Nanobody edits against a VCBS repeat-containing protein

The target is a VCBS repeat-containing protein from Amycolatopsis, and the sequence shown may be one domain of it.

Target sequence: MLASGAASAAPQPQRAAVDLDGDGTPDLATLTTTGDYTQRLEFTVRGVTTAVDLPGAPAPMRVTDIDGDGRQEVVVLETAGANTLWYGVWDYDGTGPRTLSTTDGEKLYLYEGGGVTTRLGYECADNSSGGRDLITLAALMDDNTSAMTYSGQRVLYEIHDGTAREVTTYTITSAPQDDPVLRTTPESCV

Starting nanobody sequence: DVQLVESGGGLVQAGGSLRVSCAASGRTSRINSMGWFRQAPGKEREFVAAIVFITGRTYYADSVKGRFTISRDSAKNTVYLQMNSLKPEDTAVYYCAASRRIVFDVESFKRHPRYWGQGTQVTVSS

Every structure and every effect on binding described here is computed, the effects coming from how a structure prediction model scores the interface; nothing is measured, and whether any of these designs really binds is unknown. Residues are numbered sequentially along each chain as shown.

The first variant is built on the starting nanobody, which serves as the parent sequence until a variant replaces it. The edit is Ser108 to Tyr, in CDR3. Ser108 packs against the target's Trp86, a strand residue. Variant Ser108 to Tyr, scored against the target: a predicted loss in affinity, so the parent sequence stays. The new tyrosine still packs on Trp86 and adds Tyr111, but the binder's Ile102 loses Ala138 and its Glu107 loses Trp86. The larger ring probably costs its neighbours more than it earns.

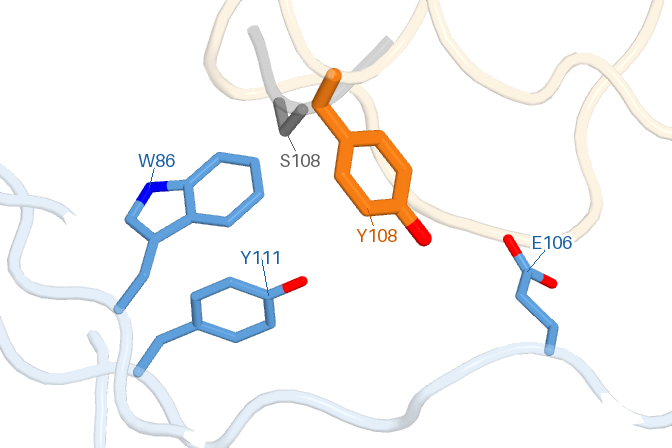
Close-up of Ser108 to Tyr, with the old side chain in gray, the new one in orange and the target's Trp86, Glu106 and Tyr111 in blue. Only one of the repeated predictions is pictured each time, with dashes for its possible hydrogen bonds; the discussion ignores those that don't recur across predictions.

The next edit is Arg30 to Lys, in CDR1. In the parent sequence Arg30 only grazes the target's Glu166. As a variant of the parent sequence, Arg30 to Lys is predicted to be a stronger binder of the target, and it becomes the new parent. Lys30 makes no steady contact in this model, so the contacts do not explain the gain. The edit does keep the positive charge near an acidic residue.

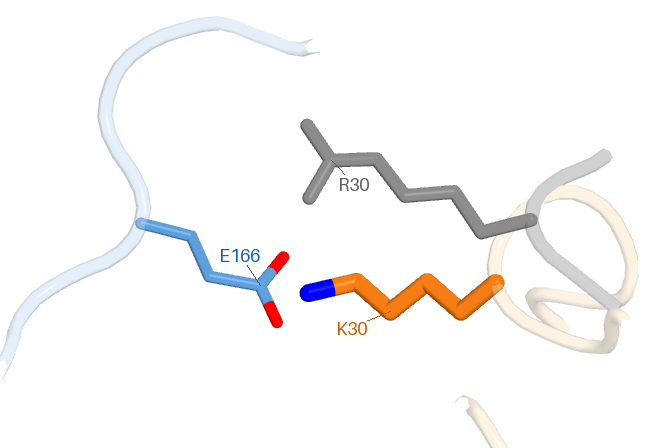
Close-up of Arg30 to Lys beside the target's Glu166.

Now Ile102 to Arg, in CDR3. Ile102 packs on the target's Ala138, Leu140, Gly152 and Gln153. The binder bearing Ile102 to Arg is predicted to stick to the target far worse than the parent sequence, which is kept. The model settles on no reliable placement for this variant, so there are no new contacts to read. A likely reason is that a long, charged side chain is a poor substitute for a greasy one beside Ala138 and Leu140.

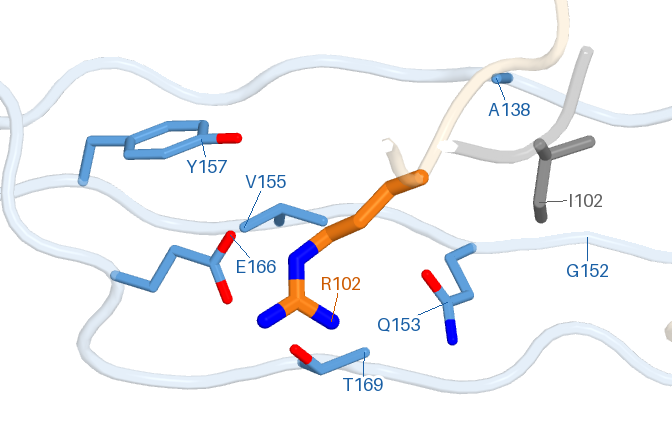
Close-up of Ile102 to Arg, the variant laid onto the parent's pose, with target residues including Ala138, Gly152, Gln153 and Glu166.

The following variant carries two edits, Ile54 to Val in CDR2 and Asp105 to Leu in CDR3. Ile54 packs on the target's Ser151 and Gly152, while Asp105 lightly brushes Thr84 and Trp86. Under this double variant, interaction with the target is predicted to be strongly disfavoured, and the parent sequence stays. Again the model gives no dependable placement. Valine is only slightly smaller than isoleucine, whereas leucine removes a negative charge, but the two edits came together and the blame cannot be divided.

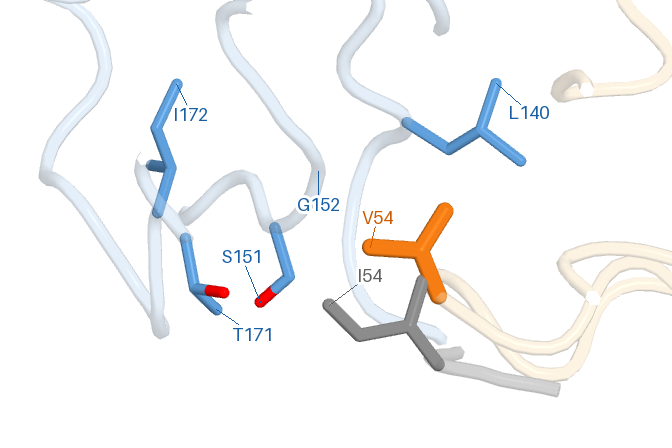
Close-up of Ile54 to Val, the variant laid onto the parent's pose, with the target's Leu140, Ser151, Gly152, Thr171 and Ile172.

Another pair follows, Ile54 to Asn and Tyr59 to Met, both in CDR2. Ile54 has the contacts just described, and Tyr59 barely reaches the target's Leu140. Entry Ile54 to Asn with Tyr59 to Met, predicted effect: highly unfavourable for binding, so the parent sequence stays. Asn54 packs on Gly152 and hydrogen-bonds to its backbone, and Met59 has no steady contact. The binder's Phe104 gains Leu140, but Asn32 loses its hydrogen bond to Gln153, and Val52 and Ile102 both lose Leu140. One new polar contact probably does not repay that lost packing, though neither edit can be singled out.

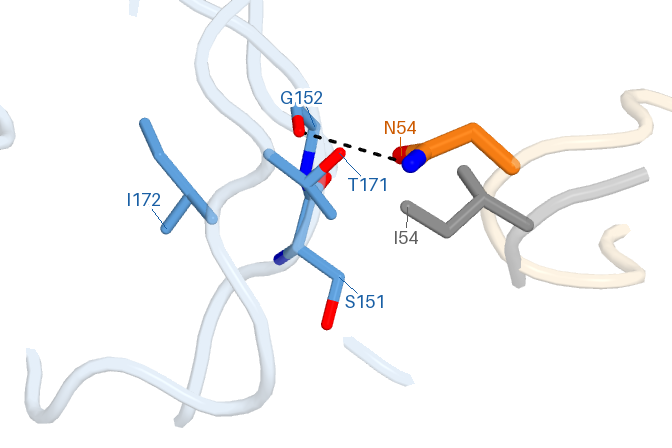
Close-up of Ile54 to Asn, with the target's Ser151, Gly152, Thr171 and Ile172.

Next comes Val103 to Pro, in CDR3. Val103 makes only slight contact with the target's Leu140. Binding to the target is what is examined here, and the predicted result is a gain over the parent sequence, so this variant becomes the parent. Pro103 touches Leu140 just as lightly, and Ile102 even loses its packing on Ala138, so the contacts do not account for the gain. Proline is a rigid residue, and it may help by steadying the loop.

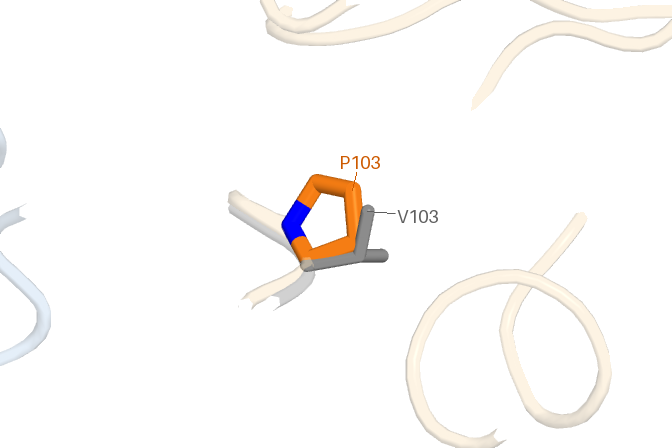
Close-up of Val103 to Pro, where no target residue is close enough to be drawn.

The edit is now Arg100 to Tyr, in CDR3. In the current parent sequence Arg100 forms a salt bridge with the target's Asp104, in a loop. Variant Arg100 to Tyr, scored against the target: a large predicted loss in affinity, and the parent sequence stays. No trustworthy placement emerges. Tyrosine carries no positive charge, so it cannot replace the salt bridge, which is the probable reason.

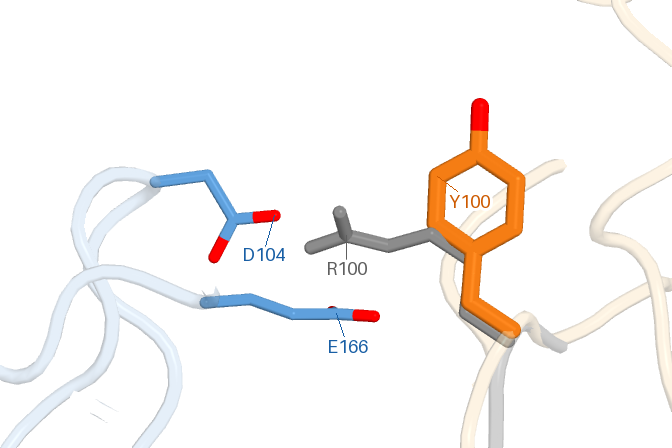
Close-up of Arg100 to Tyr, the variant laid onto the parent's pose, with the target's Asp104 and Glu166.

Position 108 returns with Ser108 to Asn. The serine packs on the target's Trp86, as before. As a variant of the parent sequence, Ser108 to Asn is predicted to be a far weaker binder of the target, and the parent is retained. The model finds no convincing placement. Asparagine is polar like serine but larger, so room beside Trp86 may be limited, which would also fit the tyrosine result.

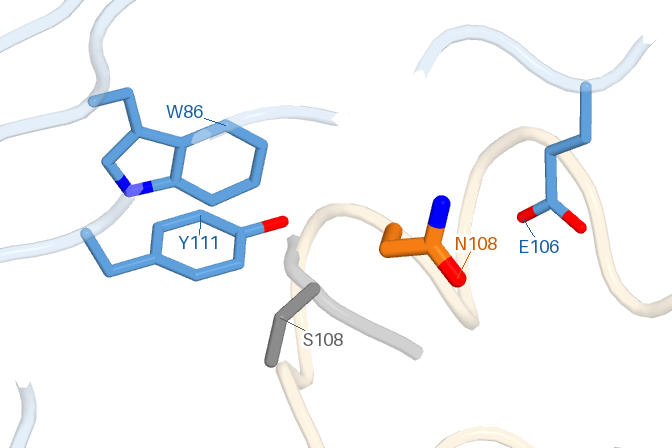
Close-up of Ser108 to Asn, the variant laid onto the parent's pose, with the target's Trp86, Glu106 and Tyr111.

Two edits come together next, Val52 to Ala in CDR2 and Arg111 to Ala in CDR3. Val52 packs on the target's Leu140; Arg111 packs on Trp86 and hydrogen-bonds to Tyr109. The binder bearing both edits is predicted to stick to the target better than the parent sequence, and it becomes the new parent. Ala52 barely touches Leu140 and Ala111 keeps only the Trp86 packing. Elsewhere, Ser99 gains a hydrogen bond to Glu106, and Arg100 packs on Thr102 and Asp104. These new contacts with the acidic loop may outweigh what was trimmed, but the edits were not tested apart.

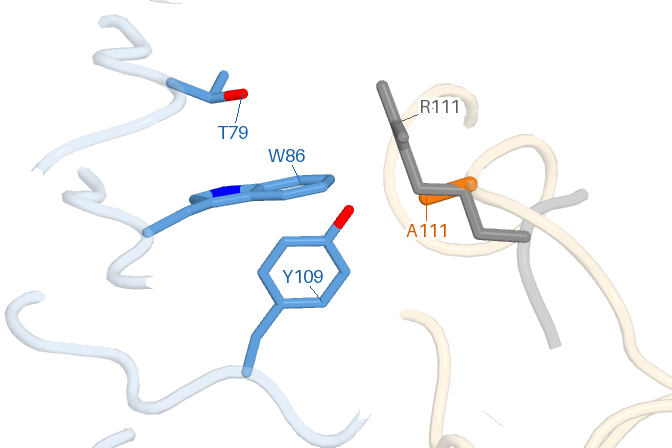
Close-up of Arg111 to Ala, with the target's Thr79, Trp86 and Tyr109.

The next pair is Tyr59 to Leu in CDR2 and Tyr115 to Leu in CDR3. Tyr59 only grazes the target's Leu140, while Tyr115 packs on Asp104 and hydrogen-bonds to it. Under this variant, interaction with the target is predicted to be strongly disfavoured, and the parent sequence stays. Neither leucine makes a steady contact, and the whole binder shifts. Arg101 gains Trp86, and Pro103 gains Tyr111 and Ala138, but Asn32 loses Gln153, Ile54 loses Gly152 and Arg57 loses its hydrogen bond to the backbone of Thr117. Leucine cannot hydrogen-bond to Asp104 through its side chain, a plausible cause, although the edits are not separated here.

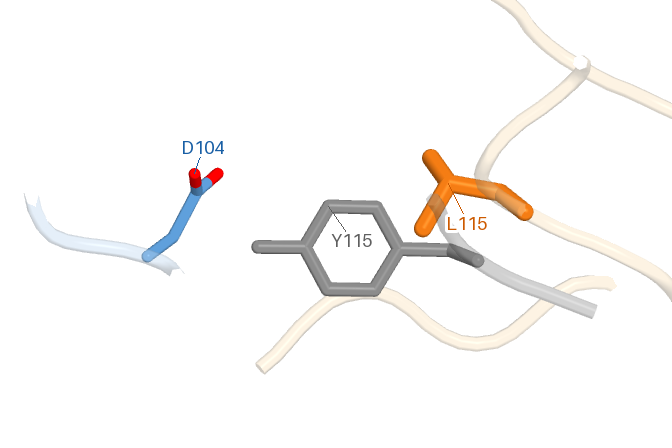
Close-up of Tyr115 to Leu, with the target's Asp104.

Now Thr55 to Asn, in CDR2. Thr55 packs on the target's Leu140. Entry Thr55 to Asn, predicted effect: about neutral for binding, so the parent sequence is kept. Asn55 still packs on Leu140 and adds a hydrogen bond to the backbone of Met141, while Ile54 gains Leu140. The extra contacts bring no predicted advantage, perhaps because a polar side chain must give up water to make them.

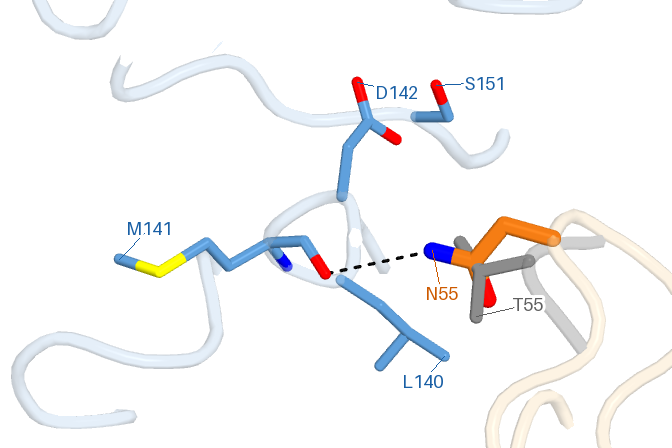
Close-up of Thr55 to Asn, with the target's Leu140, Met141, Asp142 and Ser151.

At position 108 the edit is Ser108 to Ala, which removes little more than a hydroxyl group from the residue beside the target's Trp86. Binding to the target is examined once more, and the predicted result is a large loss relative to the parent sequence, which stays. No reliable placement is found. Alanine is small, so crowding cannot be the whole story at this position; serine's hydroxyl probably matters too.

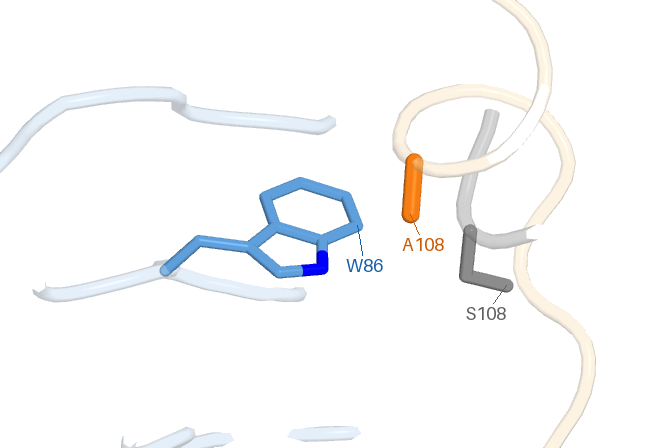
Close-up of Ser108 to Ala, the variant laid onto the parent's pose, with the target's Trp86.

The same serine, still packed on Trp86, is then changed by Ser108 to Asp. Variant Ser108 to Asp, scored against the target: a large predicted loss in affinity, and the parent sequence stays. Asp108 keeps the Trp86 packing. Arg57 gains a salt bridge with Asp143 and His112 packs on Tyr109, but Arg57 loses Leu140 and the backbone of Thr117, and Ser99 loses Glu106. An added negative charge is probably unwelcome on a binder that faces so many target acids.

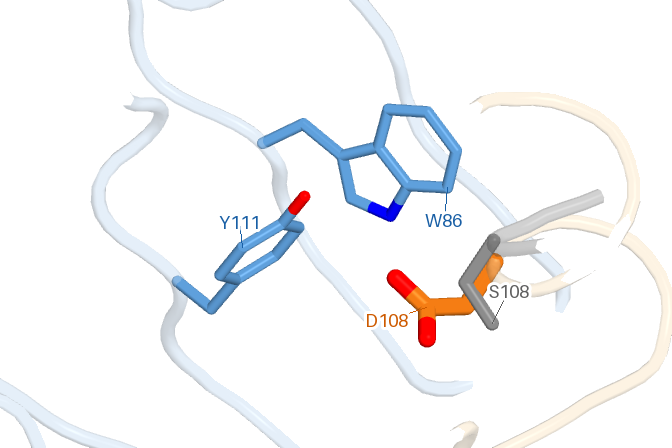
Close-up of Ser108 to Asp, with the target's Trp86 and Tyr111.

Position 55 is revisited with Thr55 to Phe. The threonine packs on the target's Leu140. As a variant of the parent sequence, Thr55 to Phe is predicted to be a far weaker binder of the target, so the parent remains. Phe55 packs on Ser151 instead, and Asn32 loses Gln153, Ile54 loses Ser151 and Arg57 loses the backbone of Thr117. The ring is probably too bulky for a spot that accepts the smaller asparagine.

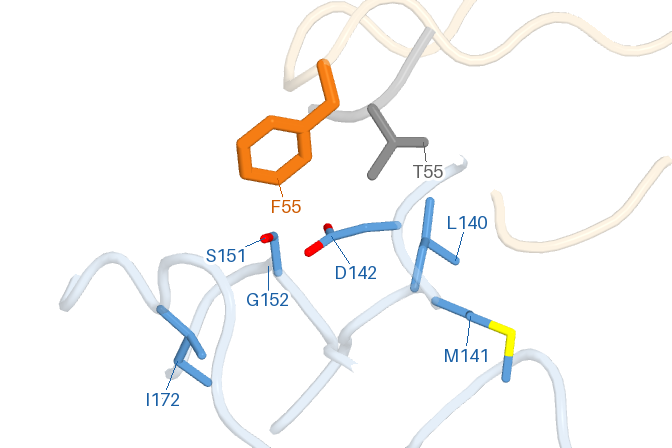
Close-up of Thr55 to Phe, with target residues including Leu140, Met141, Ser151 and Gly152.

Next is Tyr115 to Lys, on its own. Tyr115 packs on and hydrogen-bonds to the target's Asp104. The binder bearing Tyr115 to Lys is predicted to stick to the target far worse than the parent sequence, which stays. Lys115 finds no steady contact, the binder shifts, and Ser99 loses Glu106 while Arg100 loses its packing on Thr102 and Asp104. A positive charge near an acid is apparently not enough here; the tyrosine's aromatic ring and hydroxyl together may be what counts.

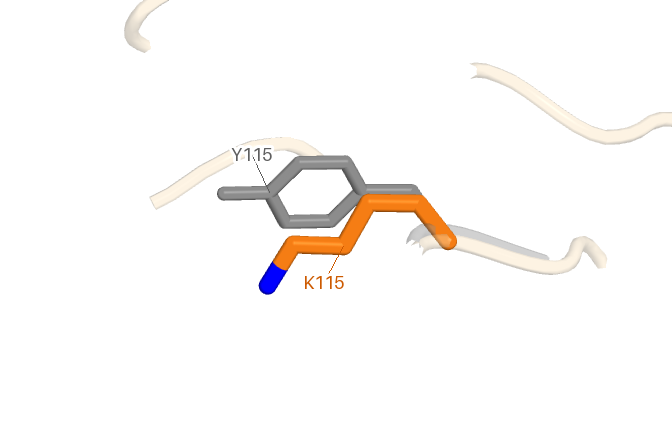
Close-up of Tyr115 to Lys, the old binder laid onto the new pose, where no target residue is close enough to be drawn.

The edit now is Arg114 to Ser, in CDR3. Arg114 hydrogen-bonds to the backbone of the target's Asp104 and packs on Glu106. Under this variant, interaction with the target is predicted to be strongly disfavoured, and the parent sequence stands. No dependable placement is found. Serine is short and uncharged, so it probably cannot replace arginine beside these acids.

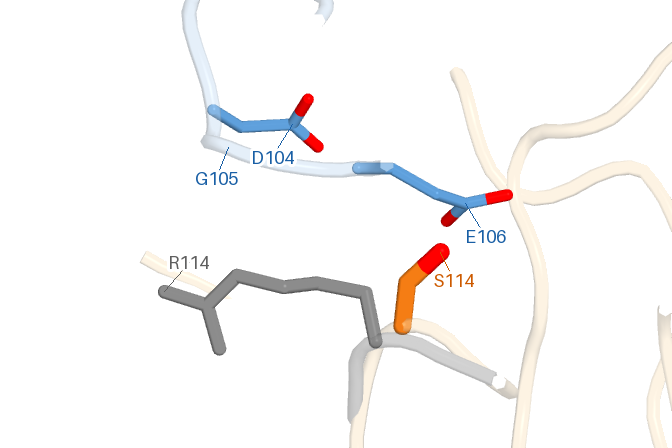
Close-up of Arg114 to Ser, the variant laid onto the parent's pose, with the target's Asp104, Gly105 and Glu106.

The best design overall is therefore the starting nanobody with Arg30 to Lys, Val103 to Pro, Val52 to Ala and Arg111 to Ala. It is predicted to bind far better than the start, and in its final model Lys30 does form a salt bridge with the target's Glu166.

Final nanobody sequence: DVQLVESGGGLVQAGGSLRVSCAASGRTSKINSMGWFRQAPGKEREFVAAIAFITGRTYYADSVKGRFTISRDSAKNTVYLQMNSLKPEDTAVYYCAASRRIPFDVESFKAHPRYWGQGTQVTVSS

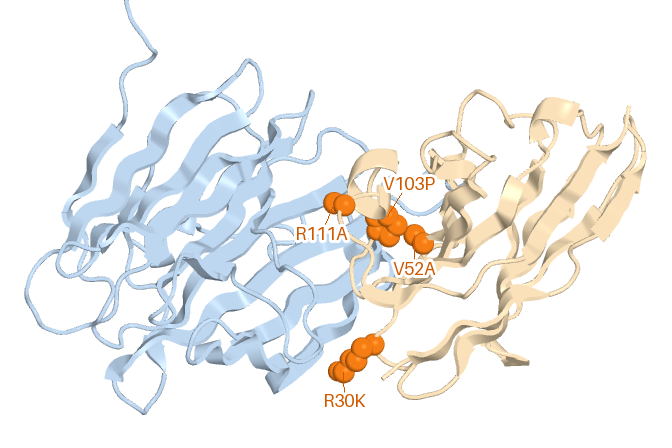
The whole final complex, target in pale blue and binder in pale orange, with the side chains that differ from the start shown as orange spheres.

What does this target want from a binder? The predictions favour positive charge facing its acids, Asp104, Glu106 and Glu166. Arg100 and Arg114 each look essential when changed alone, and lysine serves well at position 30. Tyr115 should stay a tyrosine, since lysine fails there alone and leucine fails in a pair. Beside Ala138 and Leu140, position 102 calls for a greasy side chain and not a charged one. Phe104 packs among the target's Trp86, Tyr111, Thr118 and Leu120, a sensible place for an aromatic side chain, though it was never varied.

Next to Trp86, position 108 favours serine itself: tyrosine, asparagine, alanine and aspartate are all predicted to weaken binding. Position 55 suits a modest side chain, threonine or asparagine, but not phenylalanine. Ile54 is best left alone, with some doubt, because both of its changes came with a second edit. Alanines at 52 and 111 are favoured as a pair, with their separate shares unknown, and proline is favoured at 103. Above all, the predictions advise against bulk at 55 and 108, added negative charge at 108, and the loss of the arginines that meet the acidic loop.